The target is FeoA from Candidatus Koribacter versatilis.

Target sequence: MAAKAAARKPGVSLDRVPNHTEIEIVALPNDVEHVKMLGQLGIREEERAHVRAIAPMGGPILLEIGGSAVAIARGVAKRIRVRVV

Starting antibody Fv, with VH and VL each numbered sequentially: VH: QVQLVQSGAEVKETGESLNISCKVSGNIFTKSTISWVRQMPGNGLEWMGRIDPANSVTNYRPSFQGHVTISADKSTSTAYLQWRSLKASDTAMYYCARSQKLYAPGYPSNLALEIWGQGTMVTVSS VL: EIVMTQSPLTLPVTPGAPASISCRSSQSLLNILGLNDLDWYLQKPGQSPQLLIYLASIRLSGVPDRFSGSGSGTDFTLKISRVEAEDVGVYYCMQNYDGVDFGQGTRLEIK

Folding the sequences together gives this model.
Amino acid sequence: MAAKAAARKPGVSLDRVPNHTEIEIVALPNDVEHVKMLGQLGIREEERAHVRAIAPMGGPILLEIGGSAVAIARGVAKRIRVRVV
Amino acid sequence: QVQLVQSGAEVKETGESLNISCKVSGNIFTKSTISWVRQMPGNGLEWMGRIDPANSVTNYRPSFQGHVTISADKSTSTAYLQWRSLKASDTAMYYCARSQKLYAPGYPSNLALEIWGQGTMVTVSS
Amino acid sequence: EIVMTQSPLTLPVTPGAPASISCRSSQSLLNILGLNDLDWYLQKPGQSPQLLIYLASIRLSGVPDRFSGSGSGTDFTLKISRVEAEDVGVYYCMQNYDGVDFGQGTRLEIK
């Protein structure tokens, strides 16, 4: 059944996107608490964002959304699917 | 495209009041933190304090606390630096600078001073 | 208040040669997110300061790749791999961890 659910392109995980890259959010972690928390930071499906910086040594990824920056831990970024625009 | 445009040069006397301004273009004022930075003639940069225009919360370097007031007007996207009584030692170039807010759960902060105004020269004579 | 100490205070450089500027803080600038709240600015003669590097090592978009920042905790370095005439000015480090403090500046000169 999993093969049928993958009819659309799944994108890549946010932690693999180079800095200075425009992206669109494709999918969020599959639990209500994370979806709500990410949404409060402006991270929602179909939202456009800019990967502003990737901190070295496993540090956070800085996304620019709507004029503000959001720091996203690498563990969370691995579970966010995006499309390069 | 964000620009910070400061009010013009001022020539004042000791004891006078002064209000200089920093207008932020674009629709990003409440998503910014605005700092004021002093540069005395022939000297380095000195951070004076900052304001978050969204909530009017200020932070001052202790040496400037009580000597200057930092404020913001959201309706005009303008930050202000104000003296009630100027001293000759206030002769300096004054810059405003914008930081983008950085949101992280449990640790909100500001990024660097990315965009700077052109400076306002203030000359105070006795 | 965090004391920021730069060295050298004056740095004469032959065009095309590398340059290195040190910045030391009186306490660690590594925050809970694992980021070093240390930034580098250049003030060219007669101009406003401009941001070069933030969070110790992240180059601002549009800054030439001959500029690089490194370090962590209390010791930080700005490097210019090949100095050009347009790089003349005063370089400042700045901490943004607890309040804001600038270093005293390093004047880069062409000799």

All structures here are predicted, and every binding outcome is computed from them rather than measured.

## Variant 1

VH R98->S / VH L102->F / VL L35->K is predicted to be strongly unfavorable for binding. In the starting design, which is the first reference, VH L102 in CDR-H3 lies against target strand residues A69, V70 and A71. VL L35 in CDR-L1 rests on target P60, while VH R98 only grazes target G67. The variant cannot be placed reliably on the target. A bulkier ring and a new charge may both suit these nonpolar surfaces poorly, but no mutation can be singled out.

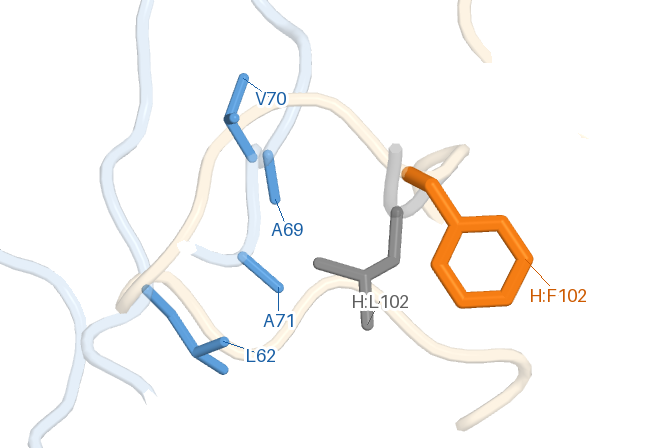
VH L102->F beside target L62, A69, V70 and A71, with the variant overlaid on the reference pose (old side chain gray, new one orange, target residues blue). In every panel, a dashed line is a polar contact in that particular model; only those that persist from model to model count as bonds in the text.

## Variant 2

Against the reference, the VH K31->R / VH Y103->R / VH S109->T variant wins on predicted affinity. VH residue 103 keeps its main-chain hydrogen bonds to target A69 and A71, but where tyrosine leans on target S68, arginine meets helix residue L41. Its long, flexible side chain may be better at reaching the helix.

Other contacts weaken: VH R31 in CDR-H1 loses the lysine's hydrogen bond to the target G66 backbone, and VH Q100 packs less extensively. VH residue 109 stays off the interface. All three mutations are carried forward as the new reference.

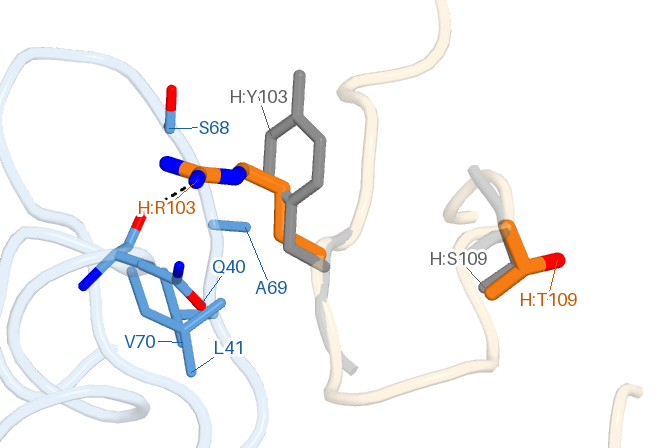
VH Y103->R / VH S109->T, shown with target Q40, L41, S68, A69 and V70.

## Variant 3

VH K101->F, assessed against the target, brings a large loss in predicted affinity. The lysine only brushes target A69 in the reference, yet phenylalanine leaves the binding mode uncertain. So faint a contact does not explain the loss. Because the position lies between VH Q100 and L102, both of which grip the target strand, the ring may disturb the shape of CDR-H3.

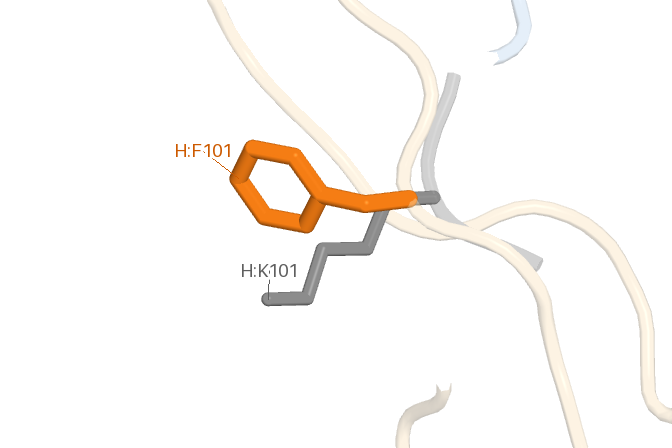
VH K101->F, with no target residue near enough to be drawn.

## Variant 4

VL Y54->G is computed to be highly unfavorable for binding. This framework tyrosine hydrogen-bonds to target R52 in the starting design and lightly touches target R52, A53 and L62 in the reference. Glycine reaches none of them. As the only mutation, it shows that the side chain matters in the model, perhaps by filling space beside the target strands or supporting neighboring binder loops.

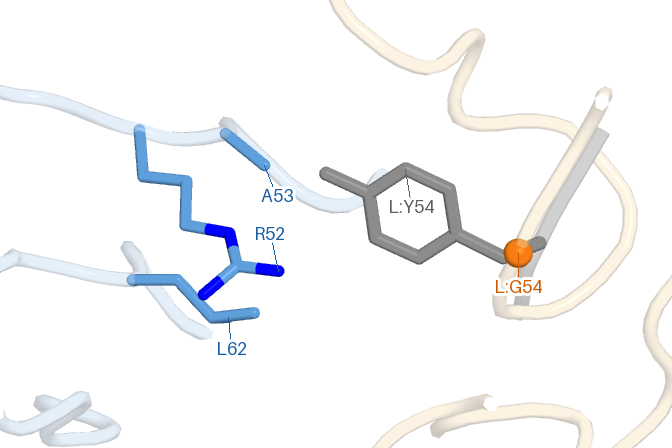
VL Y54->G next to target R52, A53 and L62.

## Variant 5

The VH Q100->F / VH L102->V variant loses heavily to the reference on predicted affinity. The amide of VH Q100 can both donate and accept hydrogen bonds, which suits its partners: target R52, E64 and the backbone of G67. Phenylalanine can do neither, and valine shortens the side chain that covers target A69 to A71. No dependable complex emerges, and either mutation could be responsible.

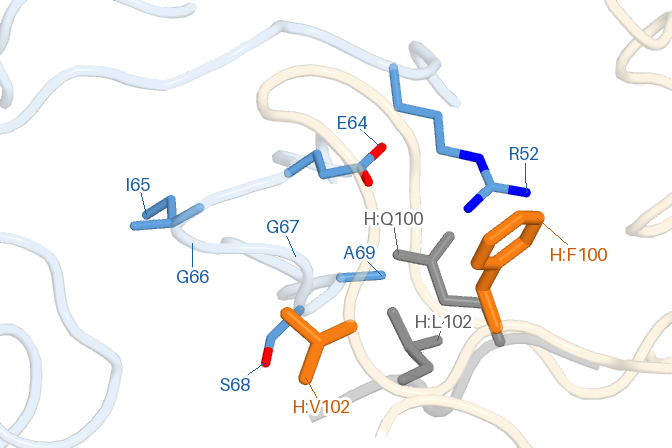
VH Q100->F / VH L102->V overlaid on the reference pose, with target R52 and E64 through A69.

## Variant 6

For VL L35->W / VL Y54->R, the calculation gives a steep drop in affinity. Tryptophan is much larger than the leucine that sits against target P60, and arginine brings a positive charge close to target R52. Crowding and repulsion are both plausible, but the variant's placement is too uncertain to confirm either.

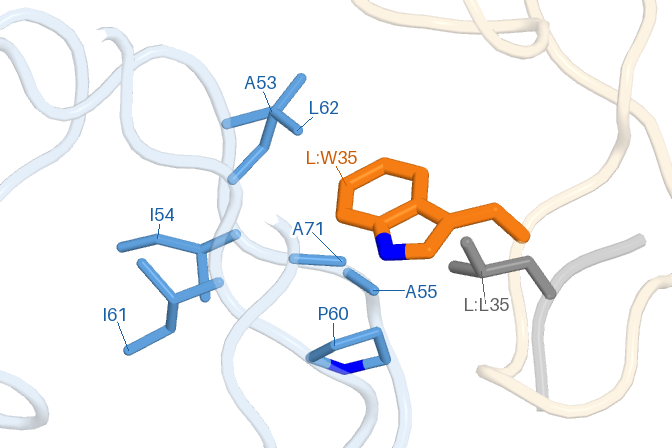
VL L35->W among target A53, A55, P60, L62 and A71.

## Variant 7

VL S61->R is predicted to be neutral for binding. The serine, in CDR-L2, has no lasting contact with the target, whereas arginine reaches target H20. This extra touch outside the main site appears to add little, and the mutation is not retained.

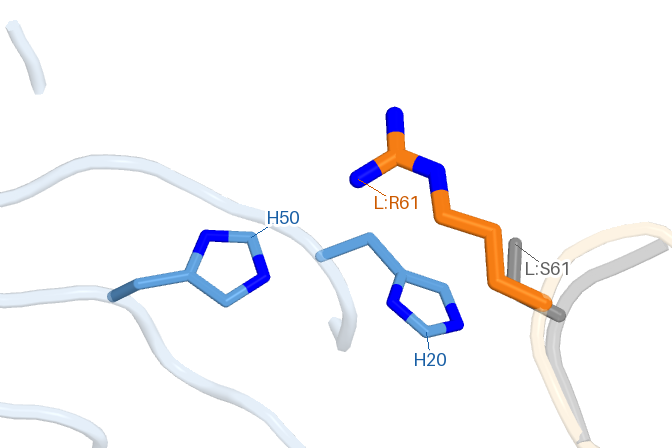
VL S61->R near target H20 and H50.

## Variant 8

Compared with the reference, VL G34->R comes out ahead on predicted affinity. The glycine in CDR-L1 contributes no regular contact, while arginine hydrogen-bonds to the backbone of target M57. A guanidinium group is a good donor for an exposed carbonyl and needs no acidic partner. The gain belongs to this mutation alone, with the new bond as a possible cause, and VL R34 joins the reference.

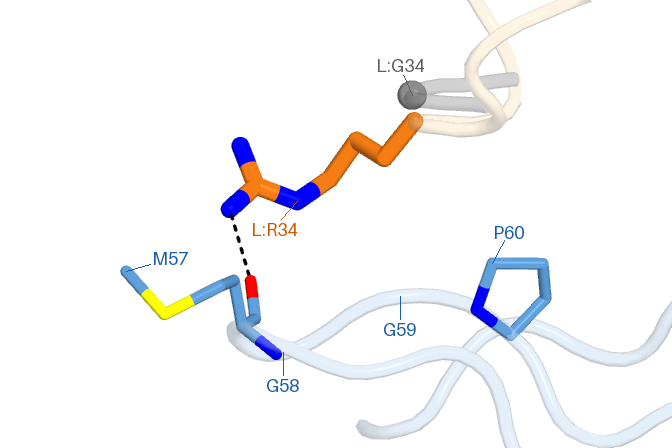
VL G34->R beside target M57, G58, G59 and P60.

## Variant 9

VH R103->G / VL L35->R / VL S57->D shows a severe loss in computed affinity. In the current reference, VH R103 lies along target L41 and also hydrogen-bonds to the backbone of target Q40. Glycine removes that side chain and may loosen the main chain that pairs with target A69 and A71. The VL mutations place charges beside target P60 and P56, which offer no countercharge. The model finds no convincing arrangement, so these effects cannot be separated.

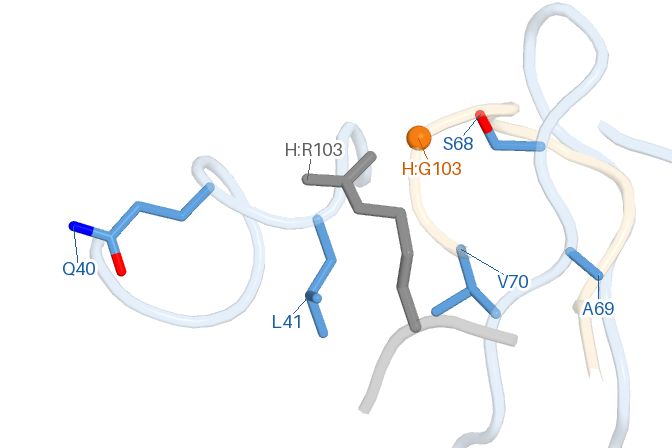
VH R103->G overlaid on the reference pose, with target Q40, L41, S68, A69 and V70.

## Variant 10

VH P105->I / VL Y54->F is expected to be very unfavorable for binding. At VH 105 in CDR-H3, isoleucine covers the same target helix residues as proline, M37 and L41, but lacks its constraint on the backbone. VL Y54 hydrogen-bonds to target R52 in this reference; phenylalanine has no hydroxyl and only skims target R52, A53 and L62.

Added contacts from VH R31, Q100 and K101 do not compensate. The lost hydrogen bond fits the earlier results at VL 54, although a less rigid loop could also contribute.

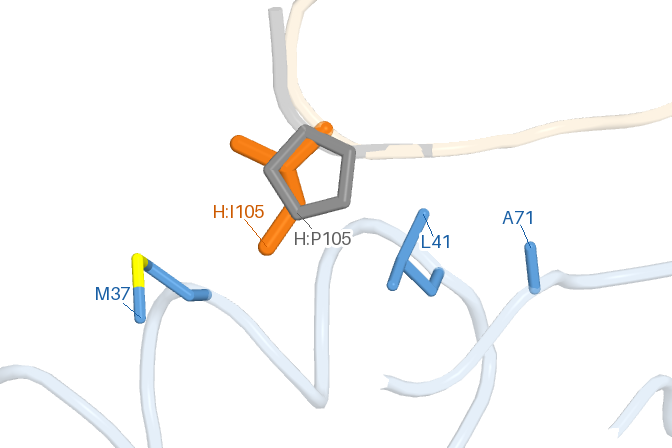
VH P105->I with target M37, L41 and A71.

## Variant 11

Against the reference, the VH A104->H / VL L33->V variant loses on predicted affinity. Histidine, like alanine, only grazes target L41 and A71, and the shorter VL valine stays near target P60 but no longer reaches A71.

The clearer changes are next door. VH L102 loses its packing against target A71, and VH R103 loses its main-chain bond to the same residue, while new contacts form at target S68 and A69. This suggests that CDR-H3 lifts away from one end of the strand, possibly to accommodate the histidine.

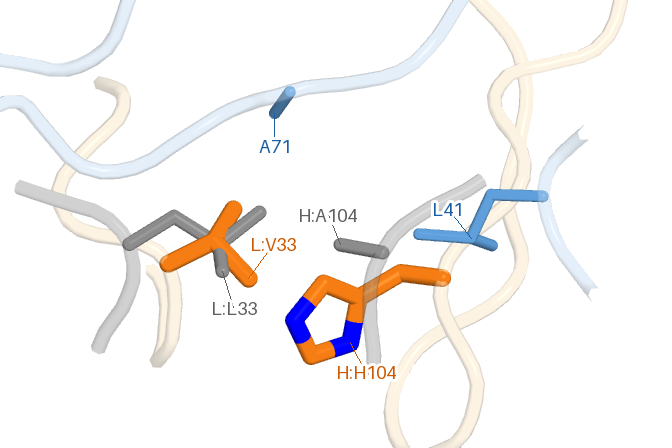
VH A104->H / VL L33->V, shown with target L41 and A71.

## Variant 12

With VH I28->G / VH R103->Y, modelled affinity falls sharply. The restored tyrosine keeps the main-chain bonds to target A69 and A71 but returns to S68, giving up the helix contacts at Q40 and L41. New packing of VH R31 against target G67 and VH L102 against target L62 does not offset this.

Together with variant 2, the result points to the value of arginine's reach. It does not isolate that effect, since glycine at VH 28 could alter CDR-H1 without touching the target.

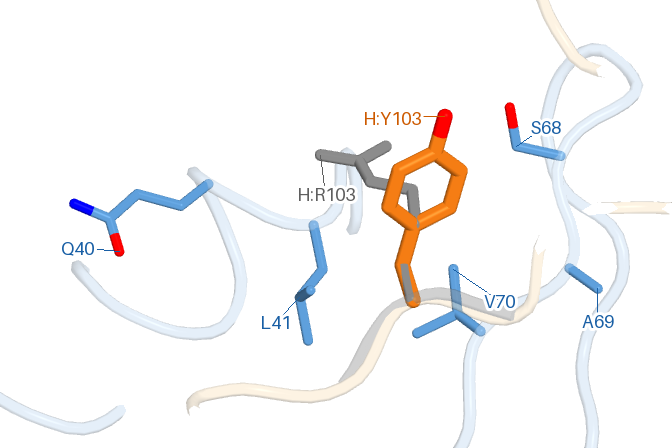
VH R103->Y beside target Q40, L41, S68, A69 and V70.

## Variant 13

VH L111->Y / VL S57->F is predicted to be markedly unfavorable for binding. VH L111 in CDR-H3 makes glancing contact with target R52 and A69, as VL S57 in CDR-L2 does with target P56. With aromatic rings at both positions, the Fv has no well-defined placement. A light contact evidently need not mean there is room for a larger residue.

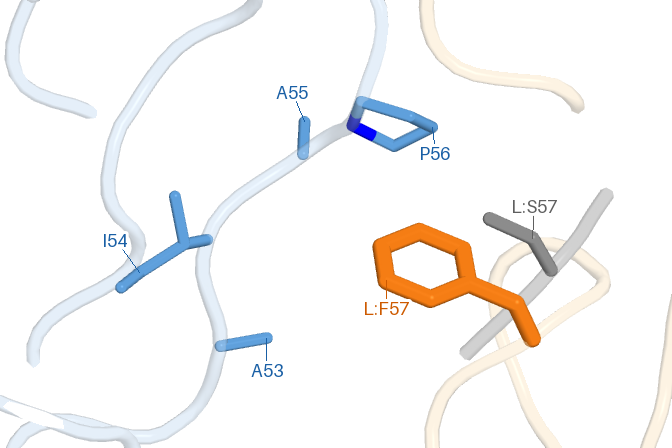
VL S57->F next to target A53, I54, A55 and P56.

## Variant 14

The VH P108->T / VH A112->G variant beats the reference on predicted affinity. Neither CDR-H3 position engages the target before or after mutation, but VH L102 now extends its packing to target L62. Replacing proline and introducing glycine both give the backbone more freedom, which may let the loop settle more closely. The L62 contact also appears in variant 12, so it is no guarantee of a gain. Both mutations enter the reference.

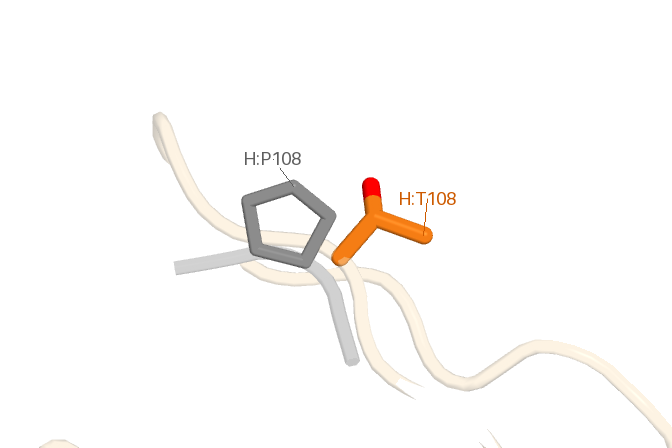
VH P108->T, with no target residue close enough to show.

## Variant 15

VH L102->I / VL I58->T produces a large loss in computed affinity. Leucine at VH 102 spans target L62, A69, V70 and A71, whereas isoleucine retains only L62. Threonine at VL 58 in CDR-L2 still meets target A53, though it is smaller and more polar than isoleucine.

Extra contacts from VH R31 and Q100 around target E64, G66 and G67 do not rescue the variant. Branching next to the backbone probably fits the strand less well than leucine's shape does, but the VL mutation may share the cost.

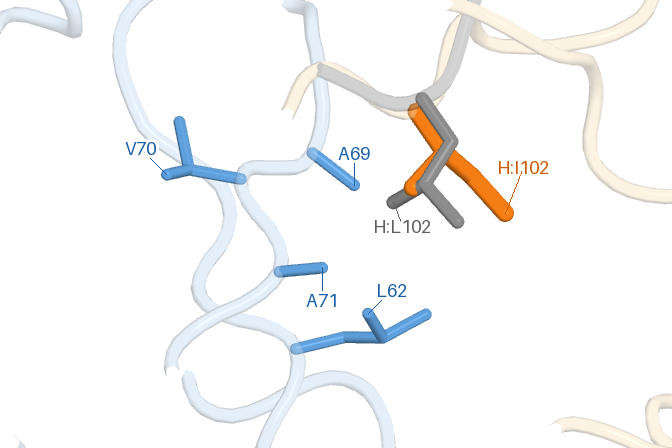
VH L102->I with target L62, A69, V70 and A71.

## Variant 16

VH S99->A / VH L113->F / VL L60->S is essentially neutral for predicted binding. These positions in CDR-H3 and CDR-L2 form no persistent contact with the target in either design, which may be why the changes in size and polarity are tolerated. The reference is kept.

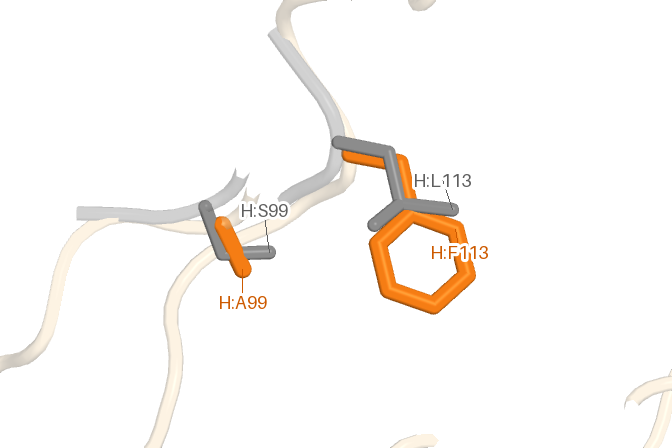
VH S99->A / VH L113->F, with no target residue within drawing range.

## Variant 17

Against the reference, the VH Y107->F / VL I32->S variant roughly ties on predicted affinity. One mutation removes a hydroxyl in CDR-H3, and the other puts a small polar residue in CDR-L1. Neither site has a consistent partner on the target, before or after, and neither mutation is adopted.

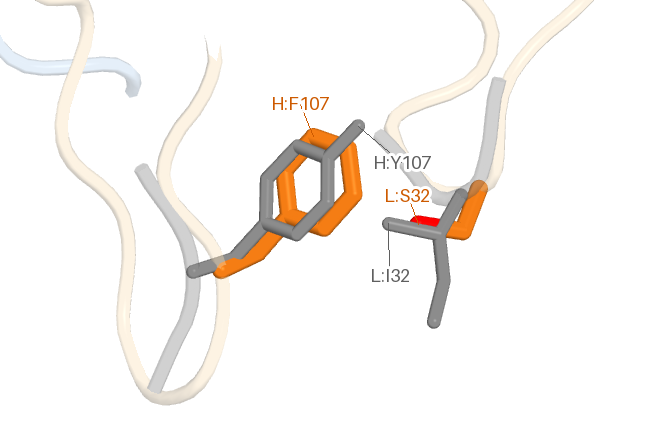
VH Y107->F / VL I32->S, with no target residue near enough to appear.

## Variant 18

For VL L55->R / VL I58->G, the prediction is a major loss in affinity. In the reference, VL I58 rests against target A53 and VL L55 lightly touches target L62. Both contacts disappear: glycine has no side chain to offer, and arginine finds no replacement partner. CDR-L2 thus appears to need nonpolar cover over this part of the target, although the share of each mutation is unknown.

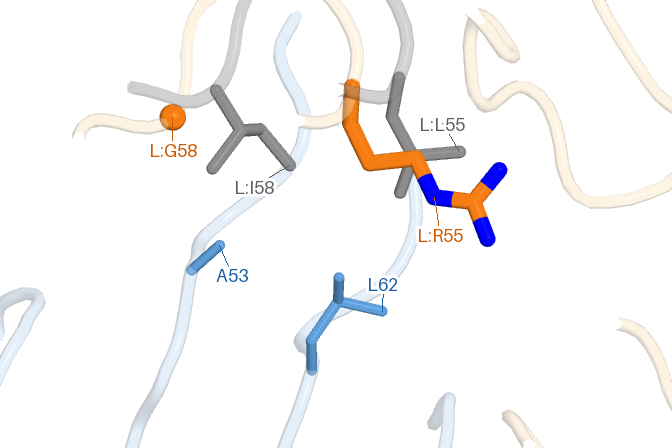
VL L55->R / VL I58->G near target A53 and L62.

## The resulting design

The best design overall is variant 14, which carries VH K31->R / VH Y103->R / VH P108->T / VH S109->T / VH A112->G / VL G34->R. Its interface is modelled with confidence, and its predicted binding is far better than that of the starting Fv.

Final sequence: VH: QVQLVQSGAEVKETGESLNISCKVSGNIFTRSTISWVRQMPGNGLEWMGRIDPANSVTNYRPSFQGHVTISADKSTSTAYLQWRSLKASDTAMYYCARSQKLRAPGYTTNLGLEIWGQGTMVTVSS VL: EIVMTQSPLTLPVTPGAPASISCRSSQSLLNILRLNDLDWYLQKPGQSPQLLIYLASIRLSGVPDRFSGSGSGTDFTLKISRVEAEDVGVYYCMQNYDGVDFGQGTRLEIK

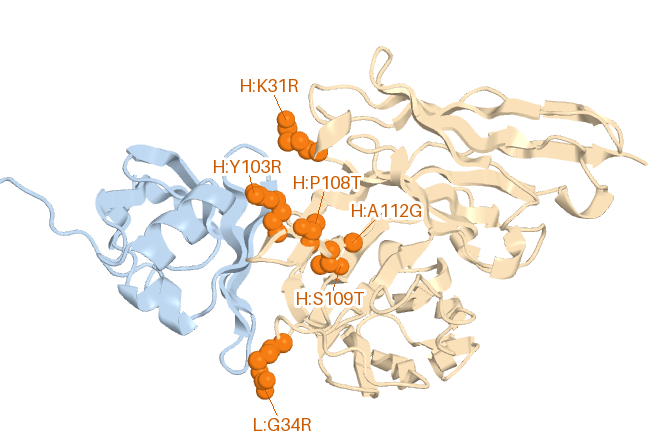
The final complex, with the target pale blue, the binder pale orange and the side chains that differ from the start as orange spheres.

## What FeoA asks of a binder

The predictions favor a CDR-H3 that pairs with the target strand at A69 and A71 while reaching across to the helix. Leucine suits VH 102, where it covers target L62 and A69 to A71. Arginine at VH 103 supplies the main-chain pairing and extends to target Q40 and L41, and proline at VH 105 sits against target M37 and L41.

Around target R52, the models favor complementary polar groups: the amide of VH Q100, which also bonds to target E64 and G67, a salt bridge from VH E114, and the hydroxyl of VL Y54. VH R31 adds a hydrogen bond to the target G67 backbone. Medium-sized aliphatic residues suit VL 35 and VL 58, over target P60 and A53. Arginine is favored at VL 34, although its bond to target M57 is not among the firm contacts of the final model.

The clearest changes to avoid are phenylalanine at VH 101 and glycine at VL 54, each of which lowers predicted affinity greatly on its own. Combined mutations also argue against charge or bulk near target P56 and P60, larger residues at VH 104 and VH 111, and stripping side chains from the main contacts. Positions away from the interface tolerate more, and the pair at VH 108 and 112 suggests that they can improve predicted binding through loop shape.